The target is a Roadblock/LAMTOR2 domain-containing protein, or possibly one domain of it. Its binding site is a mostly helical surface, with a hydrophobic patch bordered by polar and charged side chains.

Target sequence: MQRSTIHQIVRSASGESPPARQLHDIDGINAVFGQSRERERGLSLLMLSTADGRAVAESSSLDVDGRRLAAMANSFLTLGETVSRELSLSEADYATICTRQGNVVLIRIQGDKPLTLTAVAGHDLNMAVLLFHARECASRLHAVLRPRAD

Starting minibinder, 67 residues: QFRDLSKDEFKEFVERFAKKYPNNKEVRNFKTILEGYDRDPEMINFVLKDILEEDEDARKVYFELVQ

This is the structural model for those sequences.
Amino acid sequence: MQRSTIHQIVRSASGESPPARQLHDIDGINAVFGQSRERERGLSLLMLSTADGRAVAESSSLDVDGRRLAAMANSFLTLGETVSRELSLSEADYATICTRQGNVVLIRIQGDKPLTLTAVAGHDLNMAVLLFHARECASRLHAVLRPRAD
Amino acid sequence: QFRDLSKDEFKEFVERFAKKYPNNKEVRNFKTILEGYDRDPEMINFVLKDILEEDEDARKVYFELVQ
């Protein structure tokens, strides 16, 4: 039997809830995803994952395996970062995958534990507009994920 | 060739574009990205130029503005 629905993305993906990492403001993350997709209906997938390829949260109108996508996104972004270092470039700002049917943007969200944002849109959404929305989403997520100063 | 617009120039561009071409699909995009100008002016100008390459109505308003 499949796990429960809309909120299983946040909690049940790994089956285990390490206190600090799983207690990031999950409601805040989902609110950012909802606001982003409301501002731009062409955003067919937004996903936040850990640097080791585990899904944290997902908002999607696509039928995809979030765990598999999270692993593939991490591998792709990590390889891109390796290429940048080999070429003596600065840290990768973002990575894109451009196809005739749509585009993917991958953004590293810096922090105590780096995260990866994956944003997907179909060909009807201009690539530059997709990038804008992905960066805005990443910025809002960064603010939500920032630990409180004590 | 398209030069960068300052925040005030981009705001004026969006206002003129929305007034002259209210049914153009890019009106919503320009209004949305204007909200992000202060955070990342370079990104806003990148998006502007990308749209200008493909949208004749936007090009007309742009060139009227920059003369």
């Amino acid at each position: 039997m499949q796990r429960s629905t809309i909120h299983q993305i946040v909690r049940s993906a790994s089956g285990e809830s390490p206190p600090a990492r799983q207690l990031h403001d999950i409601d805040g993350i989902n609110a950012v995803f909802g606001q982003s997709r409301e501002r731009e209906r062409g955003l067919s997938l937004l996903m936040l994952s850990t640097a080791d390829g585990r899904a944290v949260a997902e908002s999607s109108s696509l039928d995809v395996d979030g765990r598999r996508l999270a692993a593939m996104a991490n591998s792709f972004l990590t390889l891109g970062e390796t290429v940048s270092r080999e070429l003596s470039l600065s840290e990768a700002d973002y990575a894109t995958i451009c196809t005739r049917q749509g585009n993917v943007v991958l953004i590293r969200i810096q922090g105590d534990k780096p995260l990866t944002l994956t944003a997907v849109a179909g060909h009807d959404l201009n690539m530059a507009v997709l990038l804008f929305h992905a960066r805005e989403c990443a910025s809002r997520l960064h603010a939500v994920l920032r630990p409180r100063a004590d | 060739q398209f030069r960068d617009l300052s925040k005030d120039e981009f705001k004026e561009f969006v206002e003129r574009f929305a007034k002259k071409y209210p049914n153009n699909k890019e009106v919503r995009n320009f209004k949305t990205i204007l909200e992000g100008y202060d955070r990342d002016p370079e990104m806003i100008n990148f998006v502007l130029k990308d749209i200008l390459e493909e949208d004749e109505d936007a090009r007309k308003v742009y060139f009227e503005l920059v003369q």

All structures and binding effects described here are computed predictions, and none has been measured.

At the start, binder Ile33, Met43, Ile44, Phe46 and Val47, from helices 2 and 3, cover the patch around target Ala128, Leu131 and Phe132. At the rim, binder Glu35, Arg39 and Asp40 form salt bridges with target Arg39, Glu136 and Arg135, respectively. Each round mutates the baseline, meaning the best binder so far.

For the Phe10→Leu variant, predicted affinity holds about steady. Neither side chain at this helix 1 position keeps contact with the target. Binder Glu54 gains a hydrogen bond to target Asn126 without evident benefit, and the starting design remains the baseline.

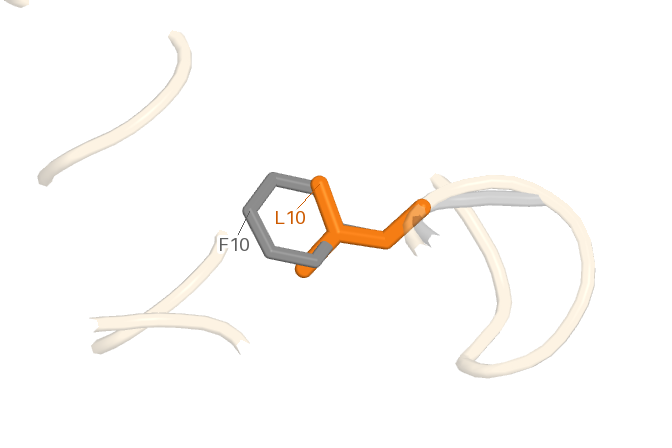
Phe10→Leu, with the old binder laid onto the new pose, the old side chain gray and the new orange; target residues, blue in close-ups, are too distant to appear here. Dashes in these pictures mark polar contacts in a single prediction; the text follows the consensus of the predictions, so the two can differ.

The binder bearing Arg28→Glu/Phe46→Gly is predicted to underperform the baseline. Binder Arg28 normally hydrogen-bonds to the backbone of target Arg39, while binder Phe46 rests against target Ala128. Glutamate cannot donate that bond and glycine has no side chain to pack, but the variant cannot be placed reliably, and either mutation could be responsible.

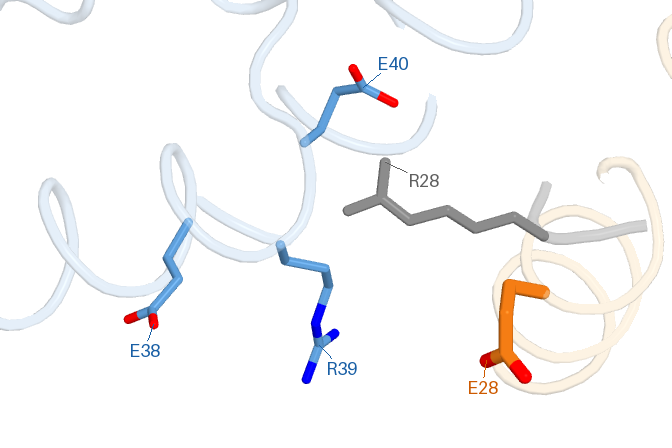
Arg28→Glu beside target Glu38, Arg39 and Glu40.

The sequence containing Asp50→Leu is expected to bind more loosely. On helix 3, the aspartate hydrogen-bonds to target Asn126 and touches target Ala128. Leucine's contacts are uncertain, but a hydrophobic group may suit this polar edge poorly.

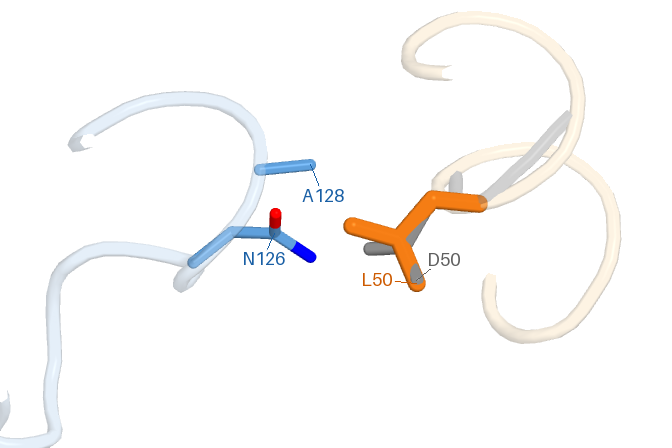
Asp50→Leu laid onto the earlier pose, with target Asn126 and Ala128.

The computed outcome of Phe46→Leu/Asp50→Glu is a less stable complex. Both original residues lie against target Ala128, and no dependable pose emerges for their replacements. Losing the ring or lengthening the acid could spoil the fit; this round cannot separate the two.

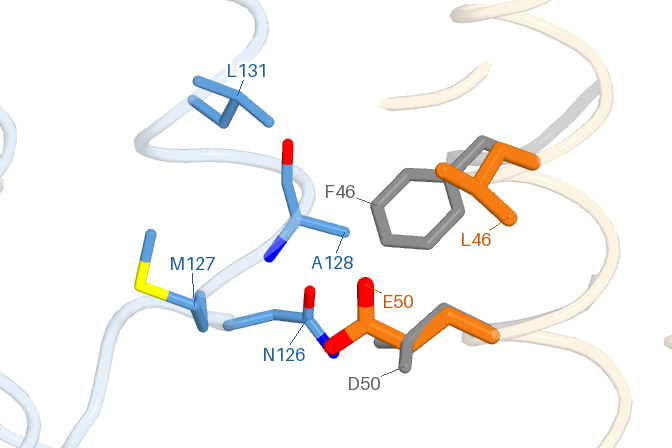
Phe46→Leu/Asp50→Glu on the earlier pose, with target Asn126, Met127, Ala128 and Leu131.

Swap in Asp50→Lys and the design is predicted to bind much like the baseline, which stays. Lysine keeps the contact with target Ala128 but loses the hydrogen bond to target Asn126, which now bonds to binder Glu54. Position 50 apparently needs no negative charge, though polarity may matter.

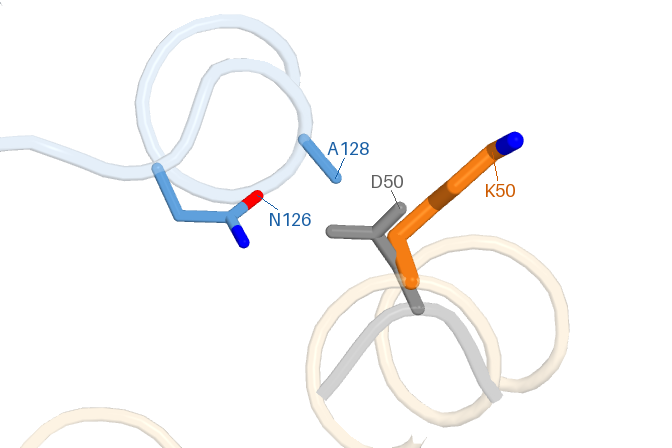
Asp50→Lys near target Asn126 and Ala128.

With Thr32→Ser, modelled affinity stays about level, and the mutation is set aside. This helix 2 threonine only grazes target Arg39, Phe132 and His133, whereas serine hydrogen-bonds to that histidine. Changes elsewhere may offset the gain: binder Arg28 loses its bond to the target backbone, and binder Arg39 approaches the like charge of target Arg140.

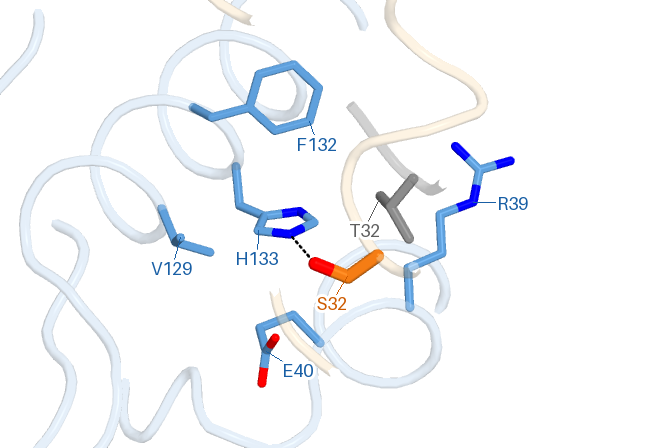
Thr32→Ser among target Arg39, Phe132 and His133.

For the Val47→His variant, predicted affinity declines. The valine sits against target Ala128, within the hydrophobic patch. Histidine's placement is unresolved, but its larger, polar ring plausibly fits this spot less well.

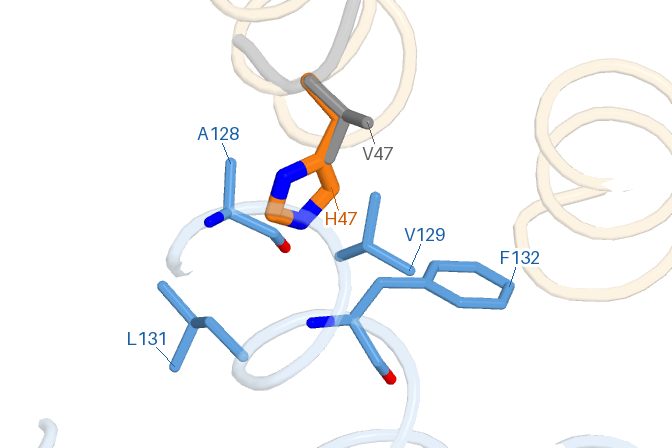
Val47→His on the earlier pose, with target Ala128, Val129, Leu131 and Phe132.

The binder bearing Arg39→Asn falls short of the baseline in the prediction. Binder Arg39, on helix 2, pairs with target Glu136. The variant has no clear pose, but a short, neutral asparagine cannot form that salt bridge, which likely explains the decline.

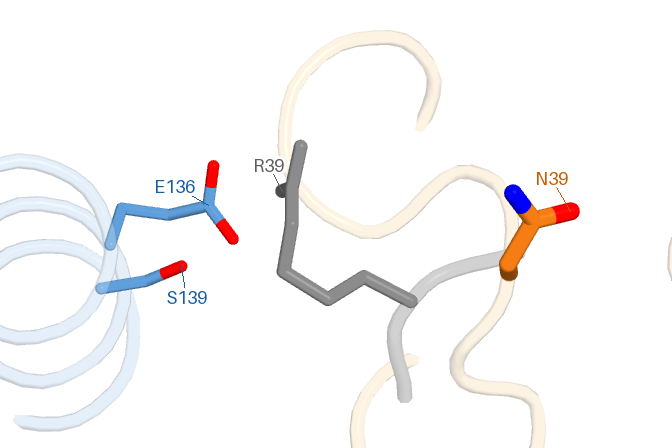
Binder Arg39→Asn on the earlier pose, with target Glu136 and Ser139.

The sequence containing Ile51→Trp is computed to bind less tightly. This helix 3 isoleucine only brushes target Val129. Tryptophan may be too bulky there, although without a trustworthy pose the contacts cannot confirm it.

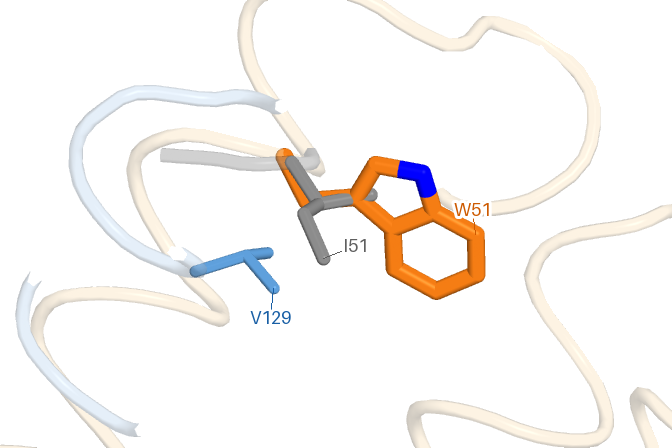
Ile51→Trp on the earlier pose, beside target Val129.

Gly36→Leu destabilizes the modelled complex. The glycine, on helix 2, makes only glancing contact with target Phe132, and the variant's arrangement is uncertain. Having no side chain here may be what lets the helix approach closely.

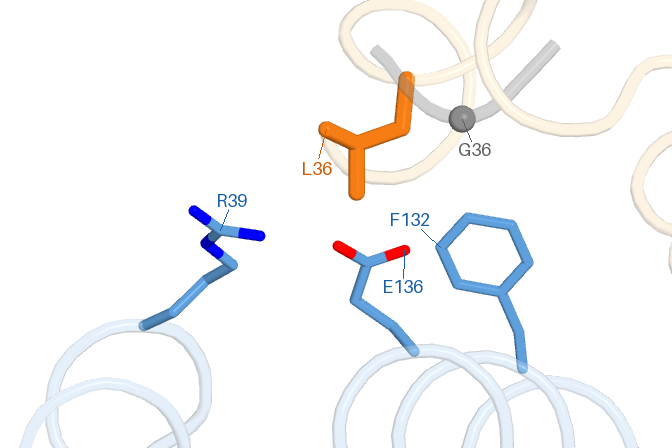
Gly36→Leu near target Arg39, Phe132 and Glu136.

Swap in Thr32→Asp and predicted binding ends up about the same. Where threonine makes only light contact, aspartate packs against target Arg39 and His133 and forms a salt bridge with the arginine. Binder Lys25 also gains a hydrogen bond to the backbone of target Asp124. The cost of stripping water from a charge may cancel these gains, and the baseline keeps threonine.

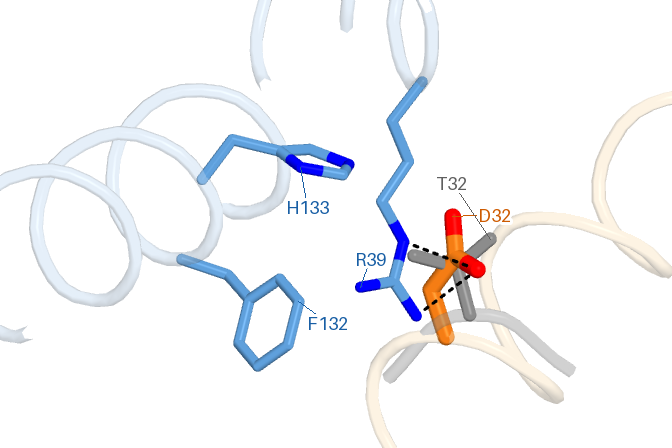
Thr32→Asp with target Arg39, Phe132 and His133.

When the binder is modified by Gly36→Arg, its expected affinity falls. The glycine's faint contact with target Phe132 again gives way to an unreliable pose. Since leucine and arginine differ so much in chemistry, their shared bulk is the likelier problem.

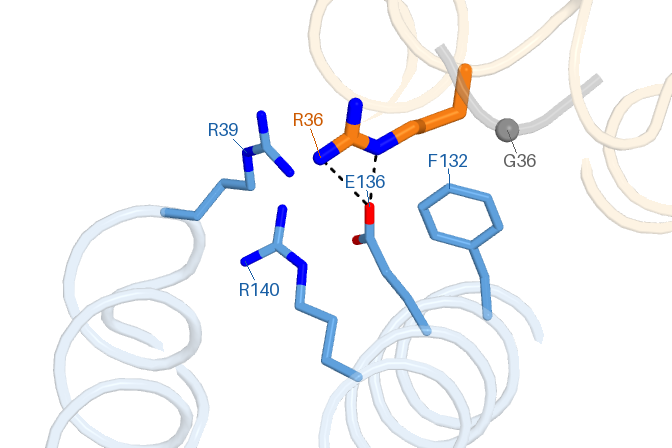
Gly36→Arg near target Arg39, Phe132, Glu136 and Arg140.

For the Arg28→Gln/Ile33→Met variant, computed affinity declines. The mutations replace a hydrogen-bond donor to the backbone of target Arg39 and a branched side chain lying against target Phe132. Glutamine's shorter reach or methionine's flexibility could be at fault, but the new contacts are undetermined.

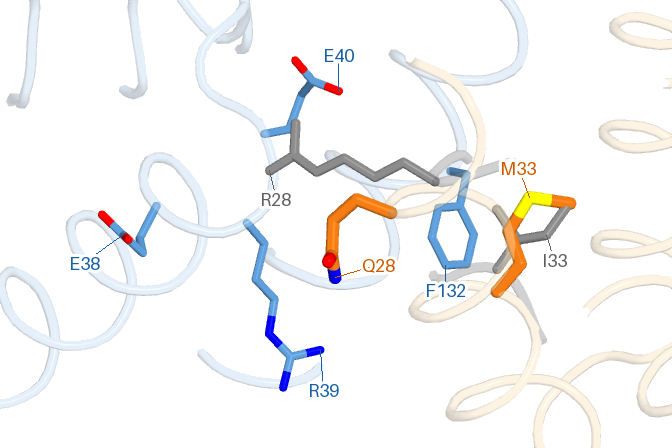
Arg28→Gln/Ile33→Met with target Glu38, Arg39, Glu40 and Phe132.

The binder bearing Met43→Phe/Asp50→Ser is predicted to outperform the baseline by a wide margin. Phenylalanine keeps methionine's contacts with target Leu131 and Arg135 and also reaches target Phe132. Serine retains a hydrogen bond to target Asn126 while giving up the packing on target Ala128. Binder Val47 now meets target Val129, and binder Glu54 bonds to target Asn126. Fuller aromatic coverage of the patch is a plausible cause, though neither mutation is tested alone. Both enter the new baseline.

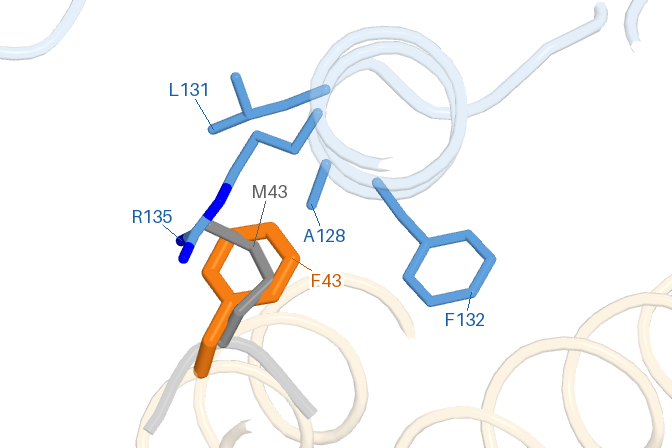
Met43→Phe among target Ala128, Leu131, Phe132 and Arg135.

The sequence containing Asn29→Tyr is expected to bind far more loosely. The asparagine, on helix 2, nestles against target Val129. The tyrosine variant finds no convincing pose, perhaps because there is too little room for its ring.

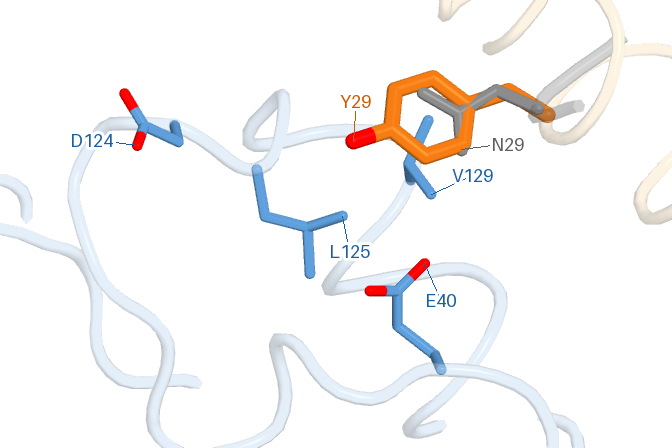
Asn29→Tyr near target Glu40, Asp124, Leu125 and Val129.

The predicted outcome of Thr32→Leu is a more stable complex. In the current baseline the threonine touches target Phe132; leucine keeps that contact and extends to target Arg39, whose long aliphatic stem may suit a nonpolar partner. Binder Asn29 meanwhile trades its packing on target Val129 for a hydrogen bond to target His133. The mutation is carried forward.

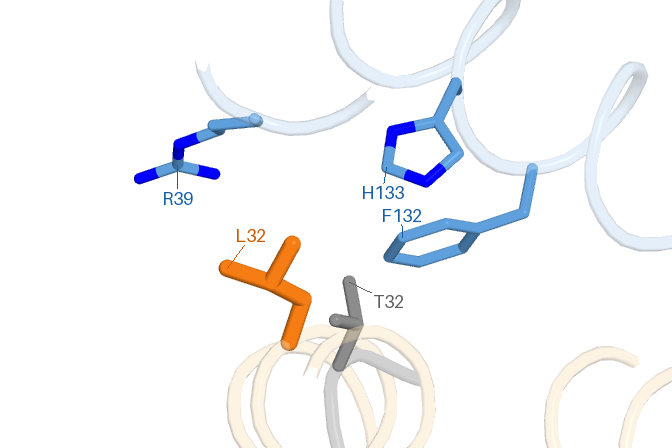
Thr32→Leu with target Arg39, Phe132 and His133.

Swap in Glu26→Tyr and the design becomes a much stronger predicted binder. The glutamate, on helix 2, scarcely reaches target Val129, whereas tyrosine lies against target Asn126. Its broad ring may extend the interface over this loop, apparently outweighing two losses: binder Leu32's contact with target Phe132, and a backbone hydrogen bond from binder Ser50 to target Asn126. The tyrosine joins the baseline.

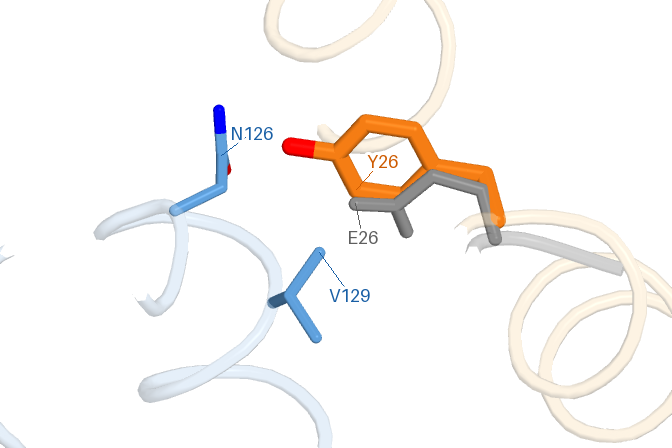
Glu26→Tyr beside target Asn126 and Val129.

With Gln1→Met/Leu48→Phe, computed affinity is roughly unchanged. Neither the terminal loop position nor the helix 3 position holds a contact with the target, before or after. Binder Val47 gains contact with target Phe132 to no clear advantage, and neither mutation is kept.

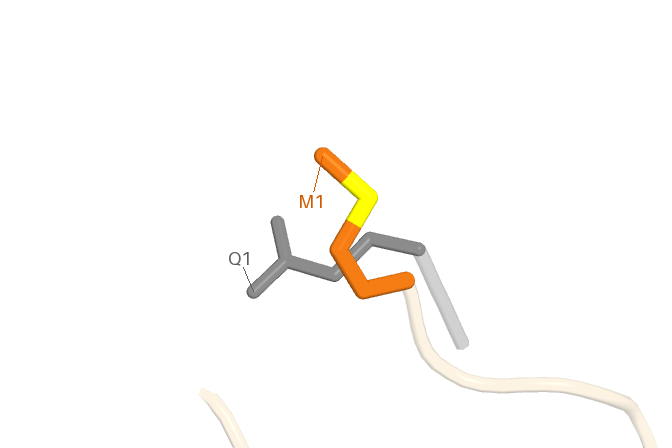
Gln1→Met, with no target residue near enough to be drawn.

The best design overall carries Glu26→Tyr/Thr32→Leu/Met43→Phe/Asp50→Ser. Its interface is modelled with confidence, and it is predicted to bind far better than the start.

Final sequence: QFRDLSKDEFKEFVERFAKKYPNNKYVRNFKLILEGYDRDPEFINFVLKSILEEDEDARKVYFELVQ

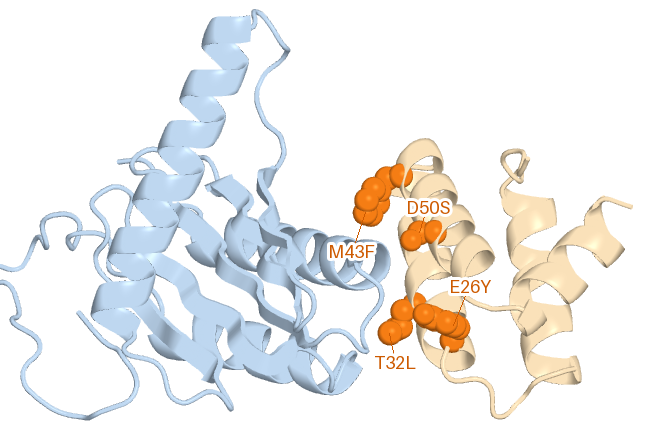
The final complex, with the target pale blue, the binder pale orange and side chains that differ from the start as orange spheres.

Against this target, the predictions favor a hydrophobic center. Binder Ile33, Phe43 and Ile44 gather on target Phe132, while binder Phe46, Val47 and Ile51 cover target Ala128 and Val129. They also favor extending that packing outward, with an aromatic ring at binder position 26 against target Asn126 and a leucine at binder position 32 against target Arg39. Serine or aspartate at position 32 adds polar contacts without a predicted gain.

At the rim, the favored design keeps complementary charges at binder Glu35, Arg39 and Asp40, although only the arginine is tested. It also keeps hydrogen-bonding groups: binder Arg28 for the backbone of target Glu38 and Arg39, binder Asn29 for target Glu40 and His133, and binder Ser50 and Glu54 for target Asn126. On the binder, the predictions argue against bulk at Gly36, large rings at Asn29 or Ile51, histidine at Val47, leucine at position 50 and removing the charge of Arg39. Binder Arg28, Ile33 and Phe46 also seem best retained, though the evidence for them comes only from paired mutations.